Q: On this target, a glutamate sits on a helix whose exposed side is otherwise mostly greasy. The target is a DUF5678 domain-containing protein from Archaea, and the binder is a 93-residue minibinder of three helices and a small sheet.
Target sequence: MASCIIDEKTALNQLKSYGKNTSWCNNNERKIREEYGGKYIAVYGGKCIDSDDDVDKLYEKLRNQNIDVRKVLVKYIPPSNLIWIL
Starting binder sequence: GENELNVKAPYTESADHMIRFLKKSKLKEGFSIEFEKEKKGNEVFIIIRVRMTKPTKESRESFRLLKRITKRLLKKGGTVEQVLHLIQLVLLP

Modelled complex:
Amino acid sequence: MASCIIDEKTALNQLKSYGKNTSWCNNNERKIREEYGGKYIAVYGGKCIDSDDDVDKLYEKLRNQNIDVRKVLVKYIPPSNLIWIL
Amino acid sequence: GENELNVKAPYTESADHMIRFLKKSKLKEGFSIEFEKEKKGNEVFIIIRVRMTKPTKESRESFRLLKRITKRLLKKGGTVEQVLHLIQLVLLP
């Protein structure tokens, strides 16, 4: 049986990677909102690797690319506001 | 209990898609997961219940790891998103 029991060191490293992807989103919020507003994005390795309006389709696209969805940050990006008009 | 992990955390809308993804996912054999929203006045909480339904050497090891790291995250003020991500790492095949 090919059981995939993740060890503690690997789990902690993946949580660190998730944290780095979160930080990338926070540090690039304006740029991400401009490009991906109204969409879900998939973030891995400090960059957006895919996006879709429908989160279920996004997960399907990632699996079709043989991406381990367990390791990816998926986040909804709210639409841009037209604050400048007000 | 020994076979159950309960996490109660403030609800955030940003966690909804993760919860929905986990509900639709097939977990590793011997585990189940349940989610509940609880309202207390103006506050909303999410309750995550992970149960080890079939104890084996593999499920016990996975569950022990999940509990240990979850406890560490919560002690350091970790977020519900971090706990959900850990659940994905440990319990999805």
What meets that glutamate in the starting complex, and what surrounds it?

A: The glutamate is the target's Glu8. Two binder arginines on helix 2, Arg68 and Arg72, form salt bridges with it. Beside them, the binder's Leu65, Ile69 and Leu73 lie along the target's Ile6, Leu12 and Leu15. Helix 1 of the binder covers the target's Tyr40, Tyr59 and Val74, with Arg20 and Lys24 paired to Asp56. Helix 3 reaches Leu15, Tyr18 and Arg70. No laboratory measurements stand behind this: structures and binding effects alike are computational predictions.

Q: Start with four mutations: arginine 68 to histidine and isoleucine 69 to valine on helix 2, and leucine 86 to phenylalanine and glutamine 88 to aspartate on helix 3. What do they do to the predicted strength of the complex?

A: They weaken it, by a large margin, so the working design is still the starting one. There, Arg68 pairs with the target's Glu8, Ile69 touches Leu12, Leu86 touches Leu15, and Gln88 only grazes Val69 and Arg70. The mutant has no reliably modelled placement, so its new contacts can't be read. One likely factor is charge: histidine is mostly neutral at ordinary pH and a poorer partner for Glu8. The four can't be separated.

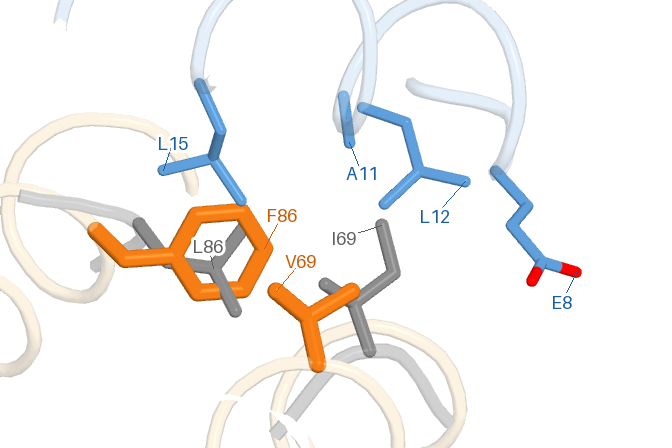
Isoleucine 69 to valine and leucine 86 to phenylalanine near the target's Glu8, Ala11, Leu12 and Leu15; old side chains gray, new ones orange, target residues blue. Throughout, dashed lines are the polar contacts of just the one model drawn; a bond that most other predictions lack is treated as absent in the text.

Q: Sort this mutant into one of three bins, stronger binder, weaker binder or no change: leucine 65 to histidine, isoleucine 69 to phenylalanine, leucine 86 to tyrosine and leucine 92 to glutamine.

A: Weaker binder, and far weaker by prediction; the working design stands. Leu65 rests on the target's Ile6 and Glu8, Ile69 on Leu12, Leu86 on Leu15, and Leu92, in the tail, on Arg70. Again the modelled pose is too uncertain to show what replaces those contacts. Three of the four mutations bring polar groups to greasy positions, which probably costs something, though no single one can be blamed.

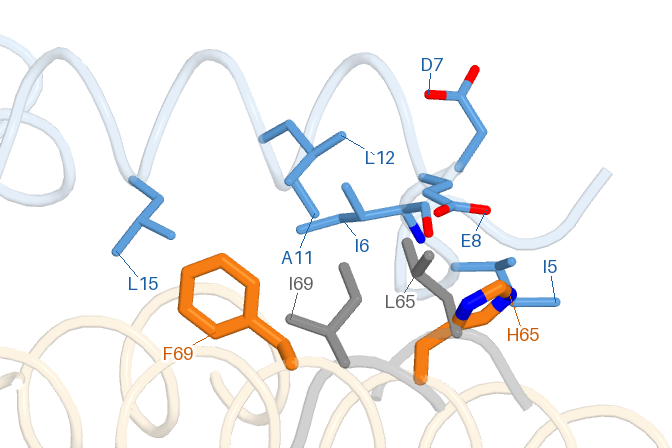
Leucine 65 to histidine and isoleucine 69 to phenylalanine, with the target's Ile6, Glu8, Leu12 and Leu15 among the residues drawn.

Q: Now a single mutation on helix 3, leucine 89 to isoleucine. Is it predicted to strengthen or weaken binding to the target?

A: Predicted to strengthen it, plainly, so isoleucine 89 joins the working design. Leu89 touches the target's Gln14, Leu15 and Arg70; Ile89 keeps the first two and trades Arg70 for Ala11. Nearby, His17 gains Tyr59, His85 exchanges Lys71 for Arg70, and Val90 lets go of Ile6. The side chain stays equally greasy, so its branched shape probably suits this surface better.

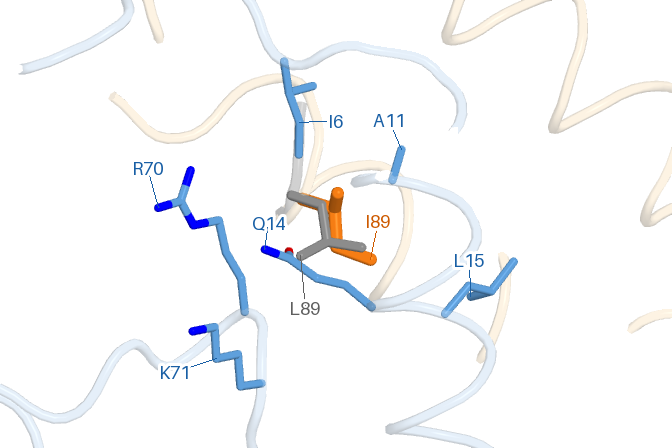
Leucine 89 to isoleucine, beside the target's Ala11, Gln14, Leu15 and Arg70.

Q: Could lysine 28 to arginine, leucine 65 to methionine and leucine 92 to phenylalanine together weaken the interaction with the target?

A: Yes, the prediction is that they weaken it greatly, and none is kept. In the working design, the side chain of Lys28, in the loop after helix 1, hydrogen-bonds to the backbone of the target's Cys4. Leu65 covers Ile6 and Glu8, while Leu92 makes only slight contact with Val69 and Arg70. The mutant's pose is unreliable, and since all three replacements keep the general character of the originals, simple chemistry doesn't explain so large a loss.

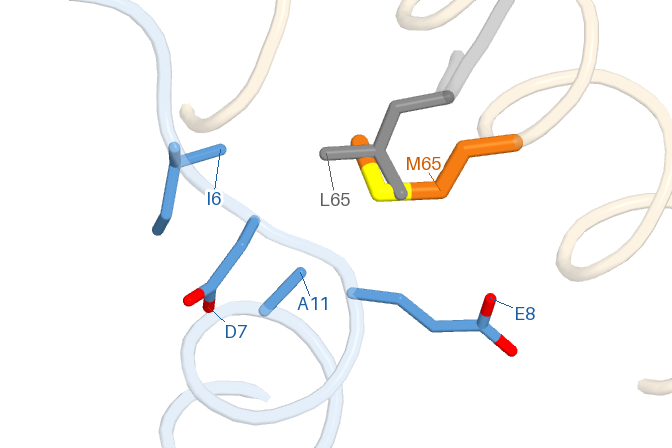
Leucine 65 to methionine, near the target's Ile6, Asp7, Glu8 and Ala11.

Q: What do arginine 20 to asparagine, lysine 28 to tyrosine, leucine 65 to lysine and isoleucine 69 to methionine do to the predicted strength of the complex?

A: They weaken it severely, and the working design is unchanged. Arg20 on helix 1 forms a salt bridge with the target's Asp56, Lys28 holds the backbone of Cys4, and Leu65 and Ile69 cover Ile6, Glu8 and Leu12. No dependable pose shows the replacements. Asparagine carries no charge to offer Asp56, and lysine is a poor match for Ile6, so both may contribute; the mutant doesn't say how much.

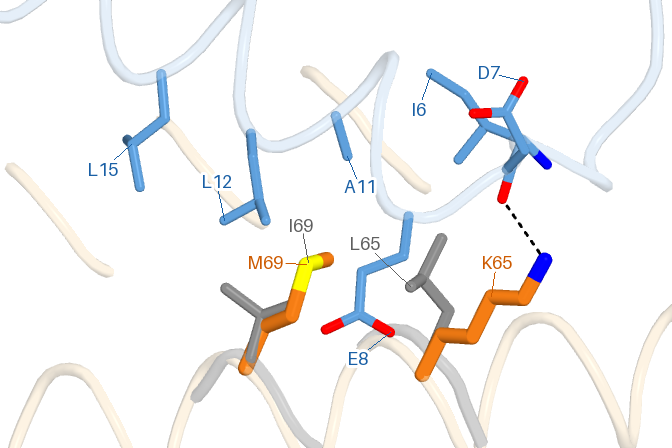
Leucine 65 to lysine and isoleucine 69 to methionine, around the target's Ile6, Glu8, Ala11 and Leu12.

Q: Which bin suits arginine 20 to phenylalanine, lysine 28 to arginine, leucine 65 to phenylalanine and glutamate 81 to lysine: stronger binder, weaker binder or no change?

A: Weaker binder, by a plain predicted margin, so all four are dropped. Phe20 finds no lasting contact, and the salt bridge to the target's Asp56 is gone. Arg28 keeps the bond to the Cys4 backbone but sits near the like-charged Arg70. Phe65 gives up Ile6 for Ala11 and Leu12 while staying on Glu8, and Arg72 loses its salt bridge with Glu8. Residue 81 grazes Tyr18 either way. The lost charge pairs are the likeliest reason.

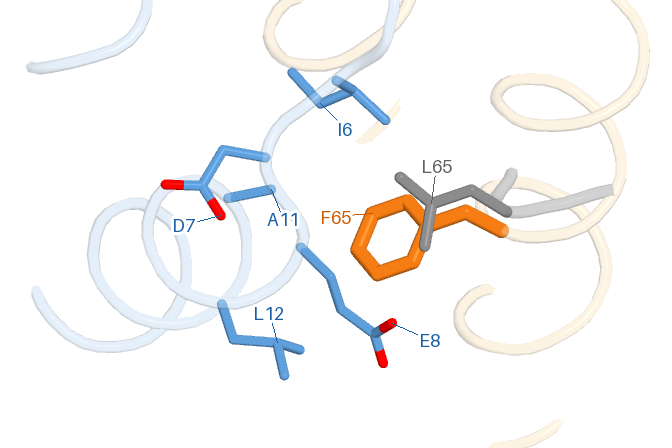
Leucine 65 to phenylalanine, against the target's Ile6, Glu8, Ala11 and Leu12.

Q: Is the mutant with phenylalanine 21 to leucine, serine 62 to asparagine and glutamine 88 to isoleucine predicted to strengthen or weaken binding?

A: Predicted to strengthen it, plainly, and all three mutations enter the working design. On helix 1, Leu21 keeps the target's Tyr59 but loses Val69. On helix 2, Ser62 barely reaches Ile5, whereas the side chain of Asn62 hydrogen-bonds to the backbone of Cys4 and Ile6. On helix 3, Ile88 settles against Arg70, which Gln88 only grazed. The new contacts at 62 and 88 may help, but the three mutations aren't separated.

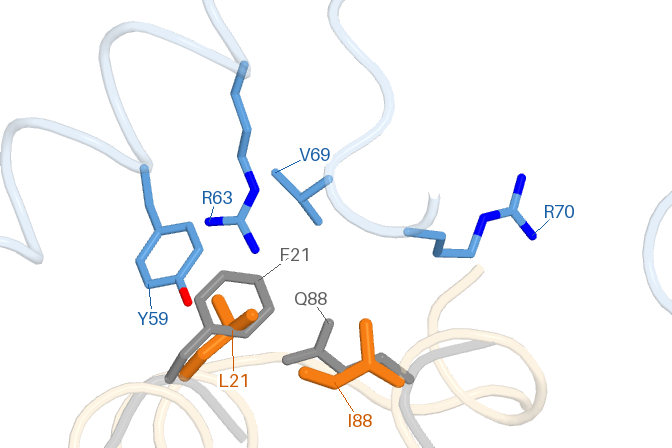
Phenylalanine 21 to leucine and glutamine 88 to isoleucine, near the target's Tyr59, Arg63, Val69 and Arg70.

Q: Could histidine 17 to proline, alone on helix 1, weaken the interaction with the target?

A: Unlikely; predicted binding stays similar, and the working design keeps its histidine. His17 touches the target's Tyr40, Val55 and Val74, and its side chain bonds to the backbone of Val74. Pro17 keeps Tyr40 and Val74, loses Val55 and that bond, and gains a hydrogen bond from its own backbone to Tyr59. Leu21 also regains Val69. Losses and gains seem roughly to cancel.

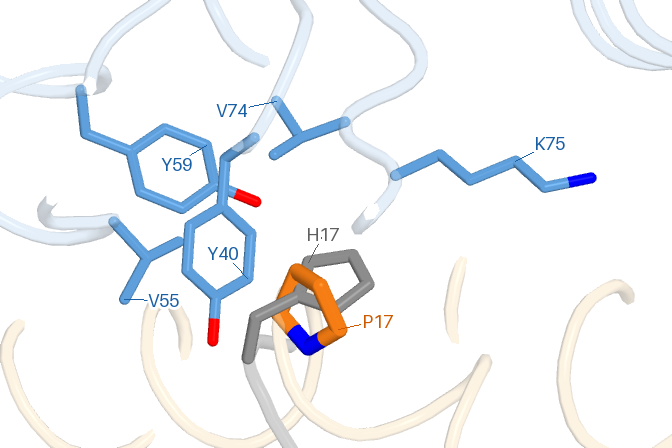
Histidine 17 to proline, beside the target's Tyr40, Val55, Tyr59 and Val74.

Q: What do glutamate 58 to isoleucine, leucine 73 to phenylalanine and glutamate 81 to serine do to the predicted strength of the complex?

A: They weaken it, by a large margin, and none is kept. On helix 2, Glu58 touches the target's Cys4 and Ile5, and Ile58 keeps only Ile5. Phe73 stays on Leu15 as Leu73 does, and Ser81 loses a faint touch on Tyr18. Elsewhere, His17 leaves Tyr40 and Arg20 loses packing against Asp56. These changes look too modest to explain the size of the drop.

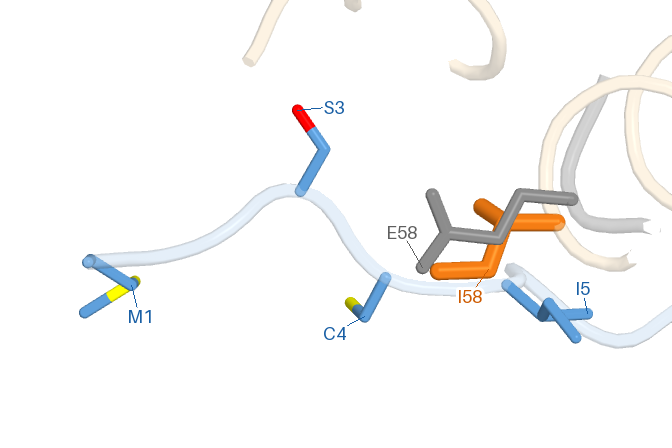
Glutamate 58 to isoleucine, near the target's Met1, Ser3, Cys4 and Ile5.

Q: Stronger binder, weaker binder or no change: serine 25 to leucine, glutamate 81 to lysine, histidine 85 to glutamine and isoleucine 89 to valine?

A: Weaker binder, far weaker by prediction, so the working design holds. Gln85 keeps the target's Tyr18 and the bond to the Arg70 backbone, and even adds Leu15. Val89 keeps Ala11 and Gln14 but loses Leu15, perhaps because valine is smaller. Leu25 loses Ser25's light touch on Arg63, Lys81 still only grazes Tyr18, and Arg20 loses packing on Asp56. The loss can't be assigned to one mutation.

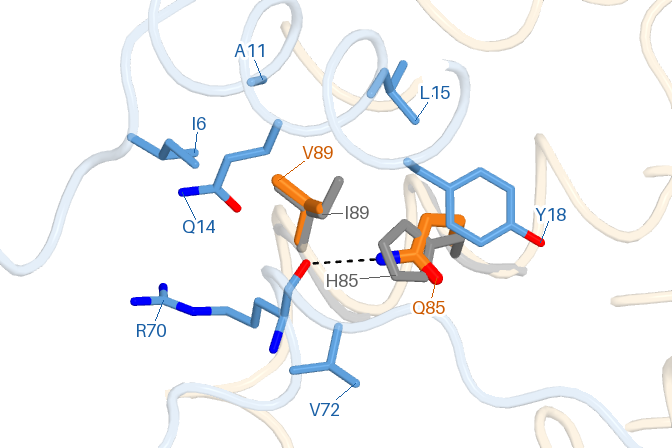
Histidine 85 to glutamine and isoleucine 89 to valine, with the target's Ala11, Leu15, Tyr18 and Arg70 among the residues drawn.

Q: Is glutamate 58 to methionine, by itself, predicted to strengthen or weaken binding to the target?

A: Neither; predicted binding stays about the same, and glutamate 58 remains. Met58 touches the target's Cys4 and Ile5 just as Glu58 does. Farther off, His85 loses its bond to the Arg70 backbone while the backbone of Leu92 gains one to Arg70. Glu58 has no charged partner on the target, which may be why a neutral side chain serves equally well.

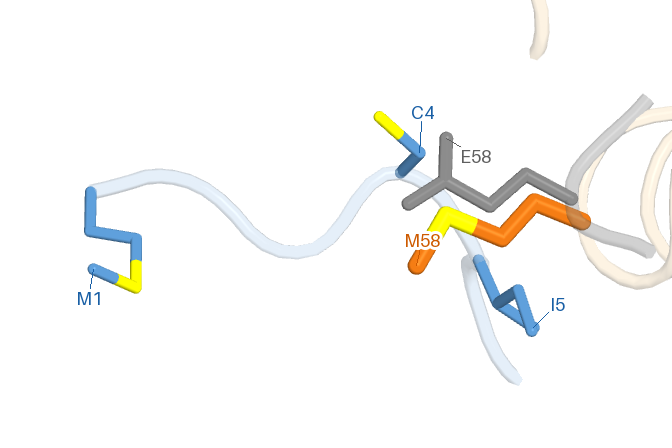
Glutamate 58 to methionine, near the target's Met1, Cys4 and Ile5.

Q: Could leucine 21 to methionine, leucine 65 to phenylalanine, glutamate 81 to serine and isoleucine 89 to leucine weaken the interaction?

A: Yes, very likely, and the predicted loss is large; the working design stays put. Its Leu21 touches the target's Tyr59, Leu65 covers Ile6 and Glu8, and Ile89 fits against Ala11, Gln14 and Leu15, while Glu81 hardly matters to the contacts. The mutant has no trustworthy pose. Returning 89 to leucine undoes a change that helped on its own, which may be part of the cost.

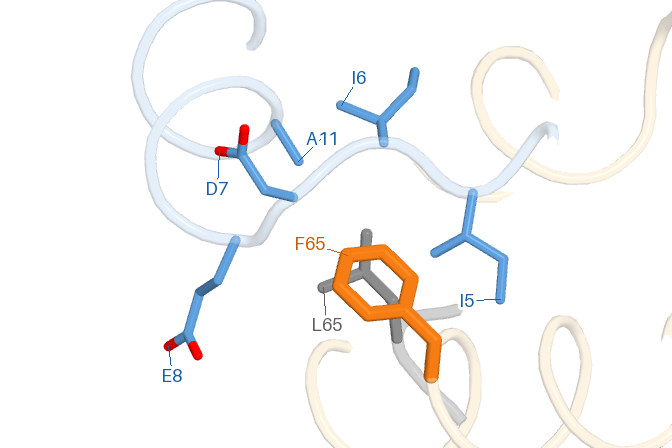
Leucine 65 to phenylalanine, around the target's Ile5, Ile6, Glu8 and Ala11.

Q: What do arginine 20 to asparagine, leucine 21 to glutamine and glutamate 58 to isoleucine do to the predicted strength of the complex?

A: They weaken it greatly, and all three are discarded. Asn20 has no steady contact, so both the packing and the salt bridge with the target's Asp56 disappear. Gln21 stays on Tyr59 and adds a hydrogen bond to it, while Ile58 keeps Ile5 but loses Cys4. Leu92 also lets go of Arg70. The missing charge pair is the clearest loss, though the mutations arrive together.

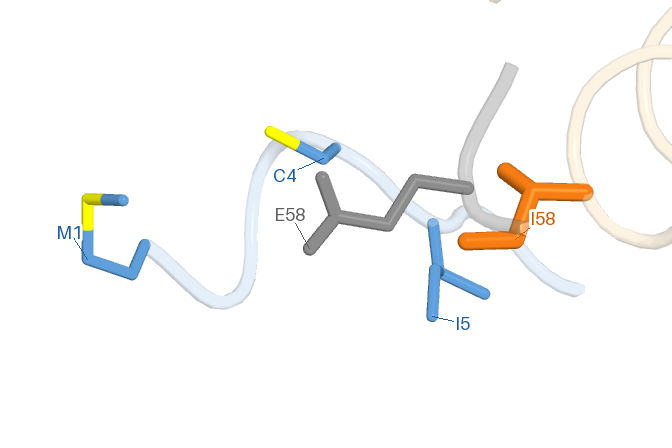
Glutamate 58 to isoleucine, with the target's Met1, Cys4 and Ile5.

Q: Which bin for leucine 21 to phenylalanine, asparagine 62 to serine, histidine 85 to glutamine and isoleucine 89 to leucine: stronger, weaker or no change?

A: Weaker binder, with a large predicted drop, so the working design is kept. Phe21 holds the target's Tyr59 and adds Val69, and Gln85 keeps its contacts with Tyr18 and the Arg70 backbone. Against that, Ser62 loses the bonds to the backbone of Cys4 and Ile6, and Leu89 keeps only Gln14, giving up Ala11 and Leu15. Those losses on helices 2 and 3 probably outweigh the gains.

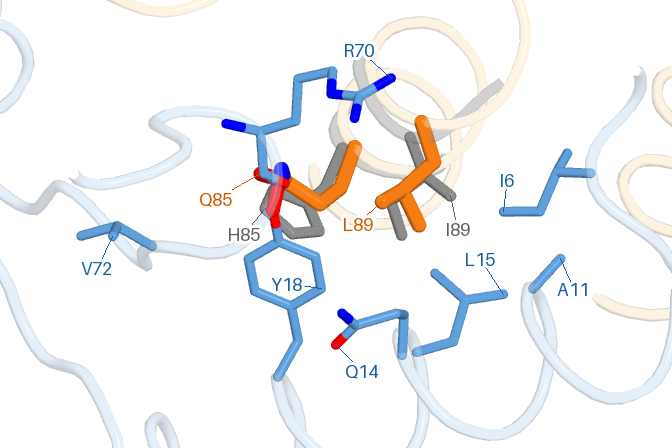
Histidine 85 to glutamine and isoleucine 89 to leucine, near the target's Ala11, Gln14, Leu15 and Tyr18.

Q: Is the mutant with histidine 17 to proline, methionine 18 to serine, isoleucine 33 to valine and isoleucine 46 to valine predicted to strengthen or weaken binding?

A: Predicted to strengthen it, plainly, and all four mutations join the working design. Pro17 behaves as it does alone: it keeps the target's Tyr40 and Val74 and bonds through its backbone to Tyr59, while Leu21 regains Val69. Ser18 still grazes Tyr59 but no longer Tyr18. Residues 33 and 46, in the binder's strands, touch no target residue before or after. Since proline 17 alone changes little, the contacts don't explain the gain.

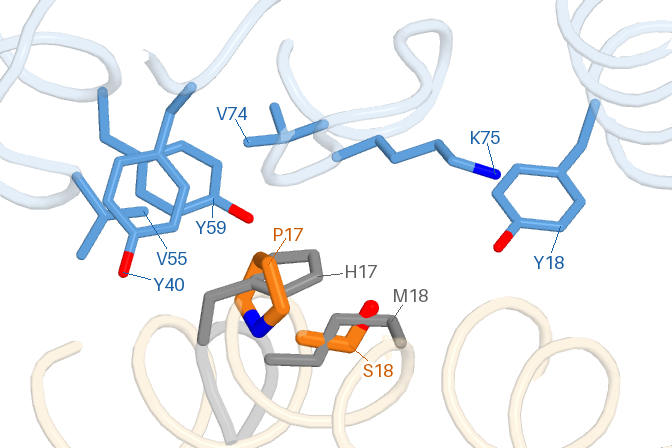
Histidine 17 to proline and methionine 18 to serine, near the target's Tyr18, Tyr40, Tyr59 and Val74.

Q: Could threonine 12 to serine, in a loop before helix 1, weaken the interaction with the target?

A: Unlikely; predicted binding should stay similar, and threonine 12 remains. Neither side chain has a steady contact with the target, and both are small and polar, so little change is unsurprising.

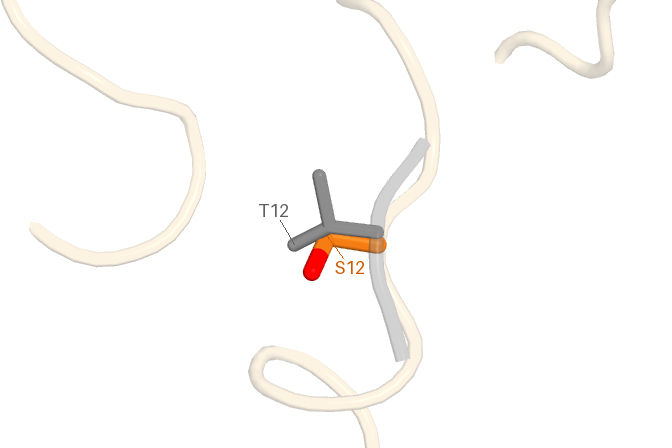
Threonine 12 to serine, with no target residue close enough to be drawn.

Q: What do leucine 21 to phenylalanine, glutamate 61 to glutamine and asparagine 62 to threonine do to the predicted strength of the complex?

A: Nothing notable, so the working design is unchanged. Phe21 covers the target's Tyr59 and Val69 as Leu21 does, and Gln61 stays on Ile5 as Glu61 does. Thr62 loses the bonds to the backbone of Cys4 and Ile6, but His85 gains packing on Arg70, and the backbones of Ile89 and Leu92 gain hydrogen bonds to it. Those gains may offset the loss.

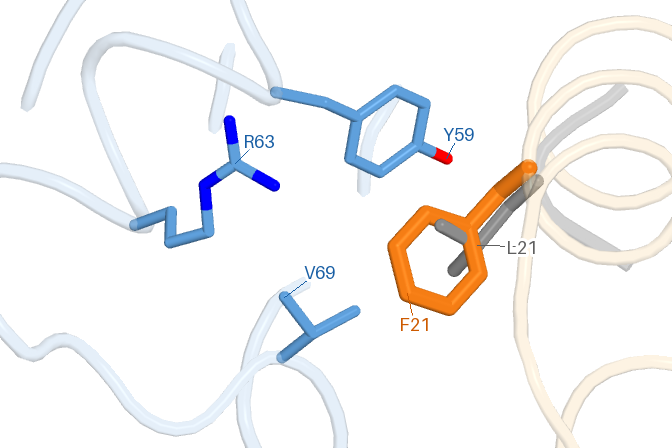
Leucine 21 to phenylalanine, beside the target's Tyr59, Arg63 and Val69.

Q: Stronger binder, weaker binder or no change: asparagine 42 to lysine, in a loop of the binder's sheet?

A: No change by prediction, and asparagine 42 stays. Neither residue reaches the target steadily, so the added positive charge has no evident partner there.

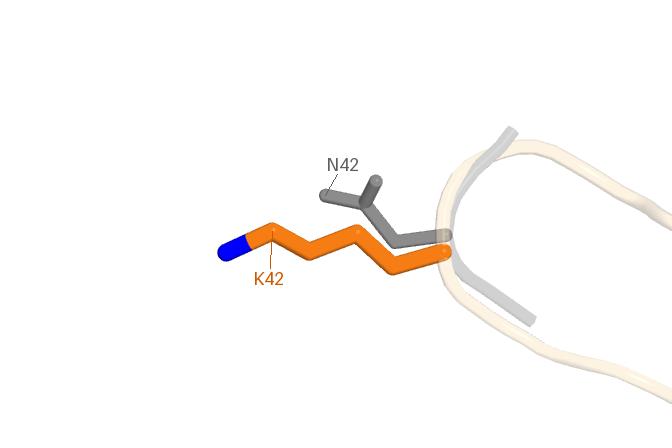
Asparagine 42 to lysine, with no target residue close enough to be drawn.

Q: Which design is the overall best, and how does it differ from the start?

A: It is the working design reached with proline 17, serine 18, valine 33 and valine 46, which also carries leucine 21, asparagine 62, isoleucine 88 and isoleucine 89. It is predicted to bind far more strongly than the starting design, though whether it binds in reality is unknown.
Final binder sequence: GENELNVKAPYTESADPSIRLLKKSKLKEGFSVEFEKEKKGNEVFVIIRVRMTKPTKESRENFRLLKRITKRLLKKGGTVEQVLHLIIIVLLP

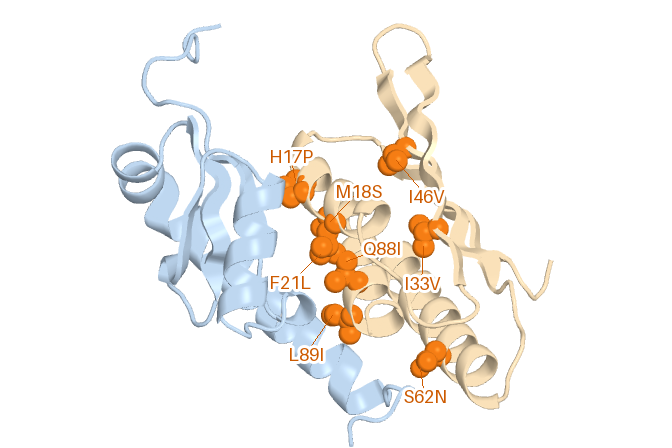
The whole final complex, target pale blue and binder pale orange, with the side chains that differ from the start as orange spheres.

Q: So what does this target want from a binder?

A: The predictions favor positive charge facing its two acidic spots: Arg68 and Arg72 toward Glu8, and Arg20 and Lys24 toward Asp56. Every mutant that replaces Arg20 is weaker, though always alongside other mutations.

Between those spots, they favor compact greasy side chains: Leu65, Ile69 and Leu73 over the target's Ile6, Leu12 and Leu15, and Ile89 over Ala11 and Leu15. Isoleucine at 89 has the firmest support, since it beats leucine in a single mutation. Replacements at 65 and 69 appear only in weaker mutants, never alone, so caution there is sensible rather than proven.

Position 21 wants a greasy side chain against Tyr59, and leucine and phenylalanine both seem workable. Lys28 and His85 are worth keeping for their bonds to the backbone of Cys4 and Arg70, although their replacements are never tested alone. Asparagine 62 bonds well to the backbone of Cys4 and Ile6, yet threonine appears in a mutant that holds steady. Position 58 accepts methionine, and position 17 accepts proline.

What to avoid, on these predictions, is removing the charge facing Asp56, putting polar groups into the greasy strip, or changing several contact residues at once.